User: The target is an AraC effector-binding domain-containing protein from Erysipelotrichales, possibly just one domain of it: MREHSFAQGEEYVENTYAIDTATVAGQLIASIRFTGRYRDLDTHIPLLYKAVKGNASGKHFNLYHDEECKEAADIELCIPVKKEIHHPSLTCRYLEKLHALHTTHHGGYDTLWIAYKALFAYANDQGIRILTPSREDYVKGPGMLFRGNPDAYVTEIYLPFAREEHRR

The starting design is a 75-residue minibinder: MIDFGFDEDDIEELEFMIKLIRRQIQALERDDDLNPSIKKILLAKLEANLGQARGILKAFENNSDDDDRRRRRRR

The two are predicted to dock like this:
């Protein structure tokens, strides 16, 4: 019987996700952090871009501070900035570096959940505990170099993790 | 605004993607074979992706309306 190797290999390699570890450098960010429904991103994203205006030094990214699905989720919309800015709607802070499981998703946001499925299967197979916050970087998306082609979108996913069981 | 370079193709692609995300949410909700804890996490990510796509679309639409009102006057 070959139940083990085929199922595990198929769950994340066959979905074309290369999973590795990465270190994301610390950076100065401006952010809006709110408690609400995940769909309420639609209200806060326009506010972030309007408030940051020309001060951005990189692409926006999202931090999700909950391990589980919640009706009142703790969500932080972030964008790198060149220098500290002051705006009533924004927090400006240094985000510390993070060590994370990482994969790259090529495609639209409608298939992004498949990348998470692969990441969680990998973590389970390796005995890794996933920590928060999870991070999504929208490296290539709408309004960029490729005119409305979601197949060319690129999203980086970072899941911080620990191997605390190894220390025992 | 995201990049100021939004055009009507971007709007149409975002609207189509929003429909696809909704269909994926429905399909995932019907998947009884998936571990319930993983299913909840994946549904939360799809809901966030839906909010992301809608938020970008709203940001673009707000800019277009403002531009139209400012350019429009002259009758």
């Amino acid at each position: 019987m070959r139940e083990h190797s085929f199922a595990q290999g198929e769950e994340y390699v066959e979905n074309t996700y290369a999973i590795d570890t990465a270190t994301v450098a610390g950076q100065l960010i401006a952010s809006i952090r709110f408690t609400g429904r995940y769909r309420d991103l639609d209200t806060h994203i326009p506010l972030l871009y309007k408030a940051v205006k020309g001060n951005a030094s990189g692409k926006h990214f999202n931090l999700y501070h909950d391990e589980e699905c919640k009706e009142a989720a703790d969500i932080e919309l972030c964008i790198p900035v060149k220098k500290e800015i002051h705006h009533p709607s924004l927090t400006c802070r240094y985000l510390e570096k993070l060590h994370a499981l990482h994969t790259t998703h090529h495609g639209g946001y409608d298939t992004l959940w498949i990348a998470y499925k692969a990441l969680f299967a990998y973590a389970n197979d390796q005995g890794i505990r996933i920590l928060t916050p999870s991070r999504e970087d929208y490296v290539k998306g709408p309004g960029m170099l490729f005119r409305g082609n979601p197949d060319a979108y690129v999203t980086e996913i970072y899941l911080p993790f620990a191997r605390e069981e190894h220390r025992r | 605004m995201i990049d100021f370079g939004f055009d009507e193709d971007d709007i149409e692609e975002l609207e189509f993607m929003i429909k696809l995300i909704r269909r994926q949410i429905q399909a995932l909700e019907r998947d009884d074979d998936l571990n319930p804890s993983i299913k909840k996490i994946l549904l939360a990510k799809l809901e966030a992706n839906l909010g992301q796509a809608r938020g970008i679309l709203k940001a673009f639409e707000n800019n277009s309306d403002d531009d139209d009102r400012r350019r429009r006057r002259r009758r």

Where does it sit?

Model: The binder's second helix lies along a site running from target Asp42 past Tyr38 and Tyr109 to Trp113. Its first helix covers target Tyr109, Asp110 and the loop around Pro142. All structures and binding changes here are predictions, not measurements. Each variant is compared with the baseline, the best design so far.

User: What does mutating binder glutamine 52 to lysine do? It rests against target Ile45, Tyr109 and Tyr138 and hydrogen-bonds to His60 and Asn62.

Model: Predicted affinity is lower, and the variant has no reliable placement. This pocket probably suits a neutral amide, which both donates and accepts hydrogen bonds, better than a charge.

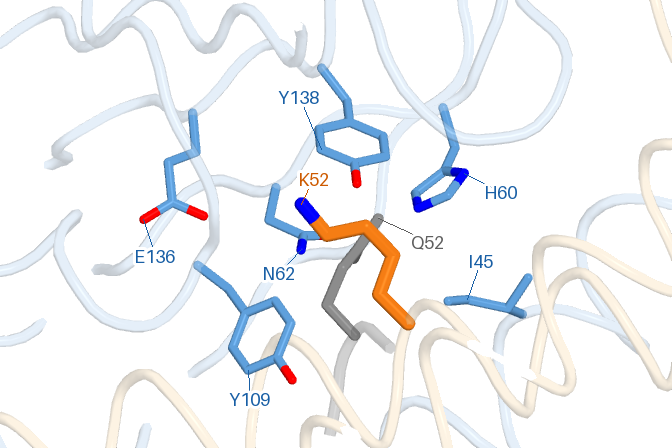
Glutamine 52 to lysine near target His60, Asn62 and Tyr109, with the old side chain gray, the new orange and target residues blue. In every panel, a dashed line is a polar contact in that particular model; some don't hold up in repeat predictions, and the text doesn't count them.

User: And binder glutamate 13 to leucine? It lies against target Gly148 and Pro150.

Model: Predicted binding is essentially unchanged. Leucine touches target Pro150 and Tyr153, while binder Phe6 and Asp10 lose their loop contacts, perhaps an even trade.

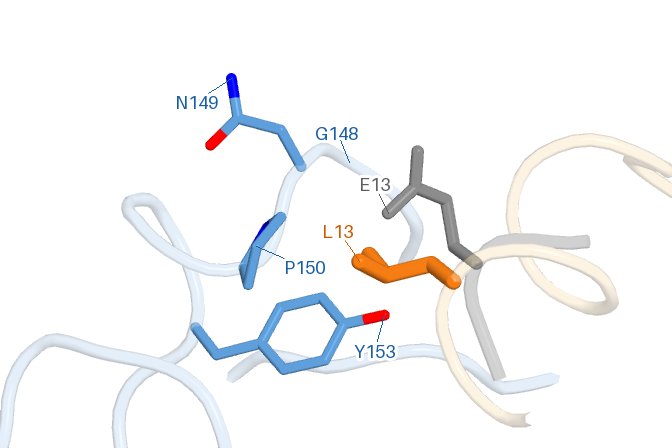
Glutamate 13 to leucine, with target Gly148, Pro150 and Tyr153.

User: Binder Arg54 forms a salt bridge with target Asp42. What about arginine 54 to glutamate?

Model: That is a predicted loss. Two negative charges now sit together, so repulsion likely replaces attraction.

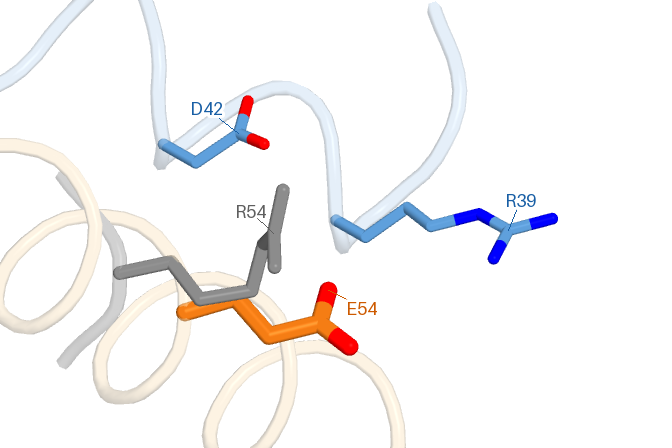
Arginine 54 to glutamate, with target Arg39 and Asp42.

User: What about binder aspartate 3 to asparagine? It only grazes target Gly143.

Model: Predicted affinity stays about level. Asparagine brushes target Gly143 and Leu145, probably too lightly for the missing charge to matter.

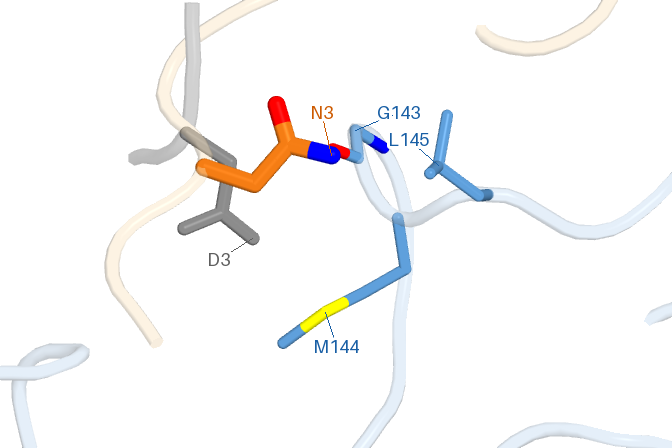
Aspartate 3 to asparagine, overlaid near target Gly143, Met144 and Leu145.

User: Binder Ile56 sits against target Pro142. How does isoleucine 56 to lysine fare?

Model: It is predicted to weaken binding. Lysine leaves the proline and only skims target Ile45 and Tyr49, suggesting that a charge is a poor substitute on this nonpolar patch.

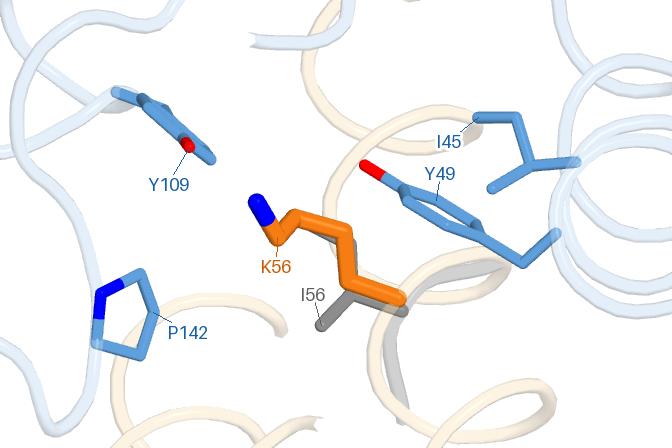
Isoleucine 56 to lysine, with target Ile45, Tyr49 and Pro142.

User: And binder isoleucine 2 to valine, where contact with target Pro142 is faint?

Model: There is no appreciable predicted change. Valine makes no lasting contact, and nearby loop contacts reshuffle. The binder's tip seems to contribute little.

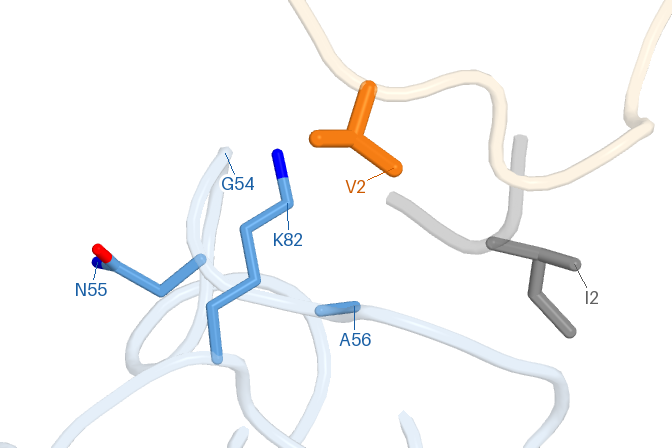
Isoleucine 2 to valine, overlaid with target Gly54, Asn55, Ala56 and Lys82.

User: Binder Ala48 nestles against target Tyr38 and Tyr64. What does alanine 48 to leucine do?

Model: Predicted affinity drops, and the binder cannot be placed with confidence. The space beside those rings probably fits a methyl group but not leucine's bulk.

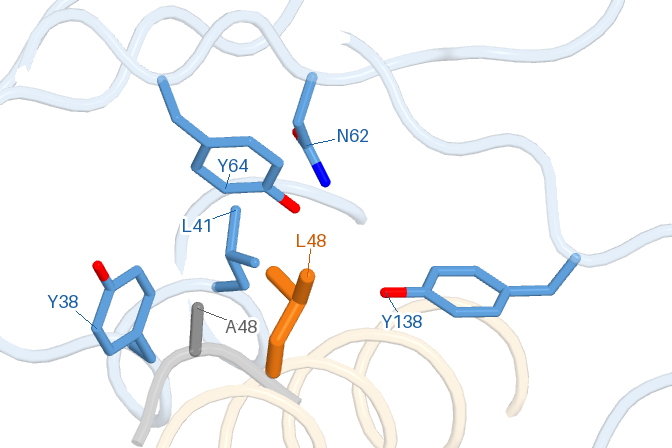
Alanine 48 to leucine, with target Tyr38, Tyr64 and Tyr138.

User: What about binder glutamate 47 to tyrosine? It has a salt bridge with target Arg39.

Model: This is a predicted gain, and Tyr47 enters the baseline. The new ring lies against target Tyr38. Aromatic packing may outweigh the salt bridge, though contacts also shift elsewhere.

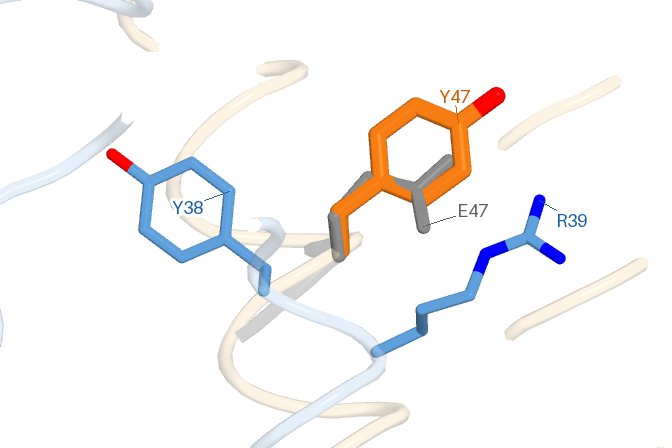
Glutamate 47 to tyrosine, with target Tyr38 and Arg39.

User: Binder Asn49 contacts target Tyr109 and Leu112. How does asparagine 49 to glycine compare?

Model: Binding is predicted to weaken. Glycine loses target Leu112 and hardly reaches Tyr109. It likely leaves a gap and may also loosen the helix.

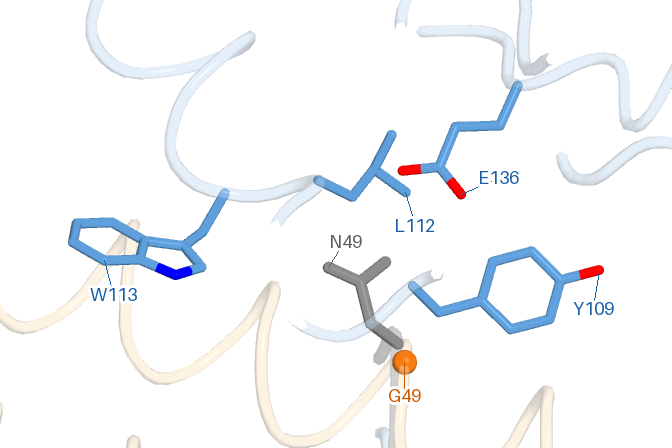
Asparagine 49 to glycine, with target Tyr109, Leu112 and Trp113.

User: And asparagine 49 to methionine, from those same contacts?

Model: Predicted affinity is higher, so Met49 joins Tyr47 in the baseline. Methionine keeps both contacts and reaches target Tyr138. Together with the glycine result, this suggests a hydrophobic pocket that rewards filling.

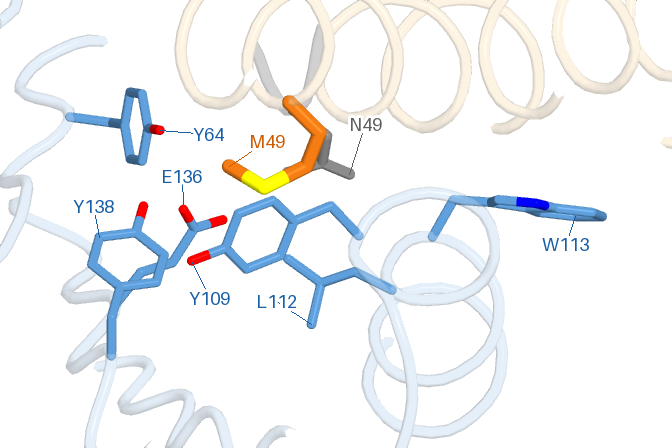
Asparagine 49 to methionine, with target Tyr109, Leu112 and Tyr138.

User: Binder Ile21 leans on target Tyr109 and Asp110. What does isoleucine 21 to leucine do?

Model: It brings a large predicted loss. Leucine keeps only target Tyr109, and binder Glu13 loses a hydrogen bond to target Tyr153. Branching position may matter for fit, but the contacts don't fully explain so big a drop.

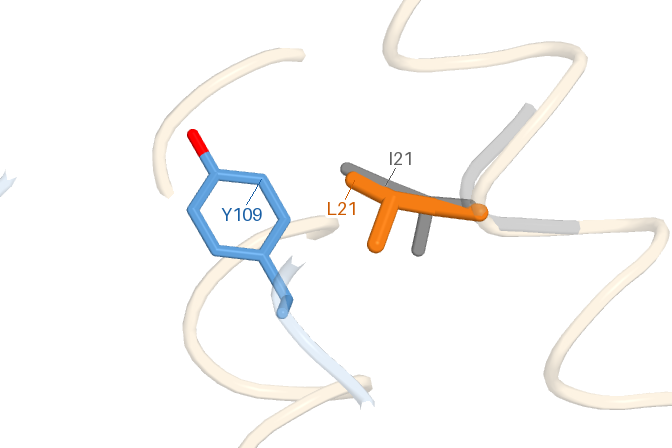
Isoleucine 21 to leucine, overlaid beside target Tyr109.

User: And binder lysine 45 to tryptophan? It lies against target Tyr116.

Model: Predicted affinity falls sharply. Tryptophan adds target Leu112 and Glu136, but the binder shifts and its Met49 loses target Leu112. The bulky ring probably disturbs the surrounding fit.

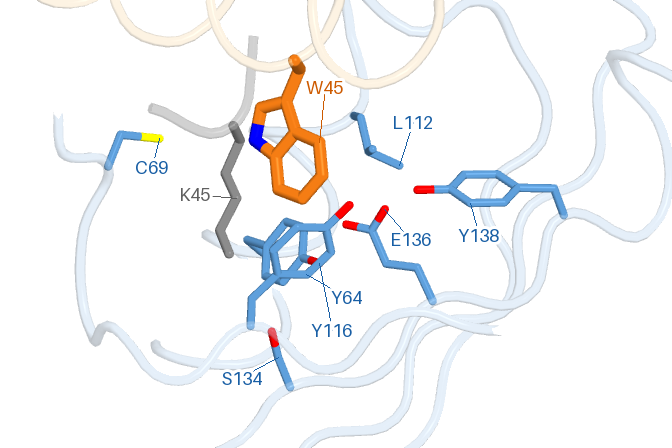
Lysine 45 to tryptophan, with target Leu112, Tyr116 and Glu136.

User: Binder Leu42 touches target Trp113, Tyr116 and Lys117. What about leucine 42 to phenylalanine?

Model: The mutation is predicted to strengthen binding, and the baseline takes on Phe42. It keeps target Trp113 and Lys117 while giving up Tyr116, and binder Lys45 now meets target Trp113 too. A flat ring may suit the tryptophan's broad face better.

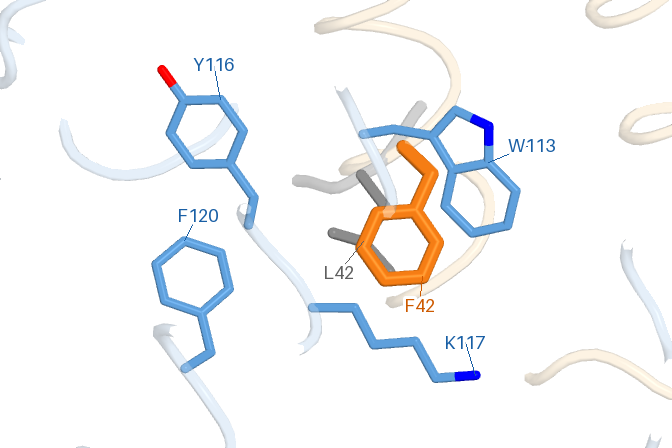
Leucine 42 to phenylalanine, with target Trp113, Tyr116 and Lys117.

User: How does binder leucine 20 to tyrosine fare? It rests on target Asp110.

Model: The predicted loss is large. Tyrosine meets target Pro150 instead, binder Ile21 also leaves target Asp110, and binder Met17 leaves target Gly108. Despite new contacts elsewhere, the larger ring seems to unseat the first helix.

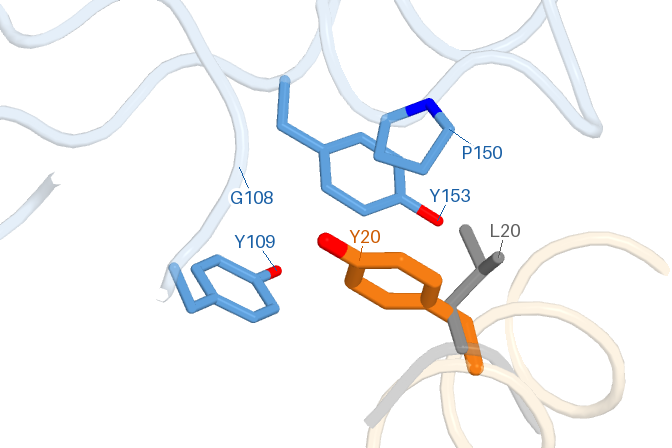
Leucine 20 to tyrosine, overlaid with target Gly108, Tyr109 and Pro150.

User: And binder leucine 34 to tyrosine, in a loop with no consistent target contact?

Model: Predicted binding is much the same, so the baseline keeps Leu34. Tyrosine reaches target Trp113 and hydrogen-bonds to Lys117, but such contacts at the rim may be too exposed to help.

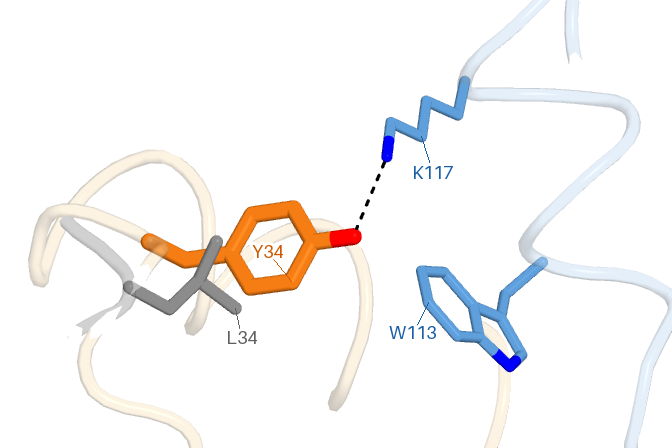
Leucine 34 to tyrosine, with target Trp113 and Lys117.

User: Which design is best overall?

Model: The one carrying Phe42, Tyr47 and Met49: MIDFGFDEDDIEELEFMIKLIRRQIQALERDDDLNPSIKKIFLAKLYAMLGQARGILKAFENNSDDDDRRRRRRR

Its predicted affinity is far higher than the starting design's, and its interface is modelled with confidence.

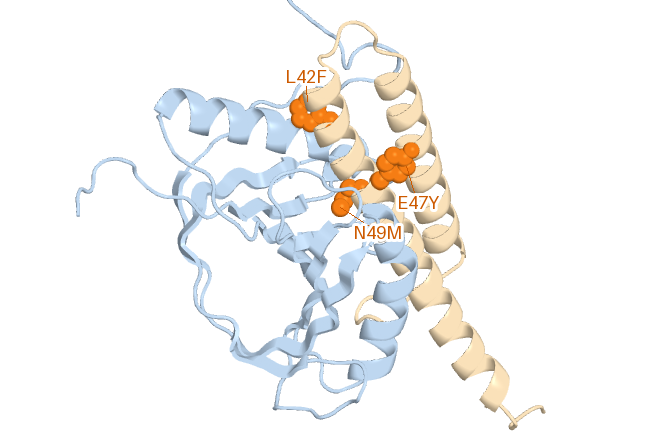
The final complex, with the target pale blue, the binder pale orange and the changed side chains as orange spheres.

User: So what does this target want from a binder?

Model: On the binder's second helix, the predictions favor an aromatic ring at 42 against target Trp113, a small residue at 48 beside target Tyr38 and Tyr64, and a flexible hydrophobic chain at 49 among target Tyr109, Leu112 and Tyr138. They favor glutamine at 52 for hydrogen bonds to target His60 and Asn62, and a positive charge at 54 facing target Asp42. Tyrosine is favored at 47 and isoleucine at 56, although neither keeps a clear contact in the final model.

On the first helix, they favor keeping Leu20 and Ile21 over the target's Tyr109 and Asp110 patch, where even a swap to an isomer at 21 is costly. The mutations at binder positions 2, 3, 13 and 34 make little predicted difference.

The predictions argue against extra bulk at binder positions 20, 45 and 48, glycine at 49, lysine at 52 or 56, and a negative charge at 54.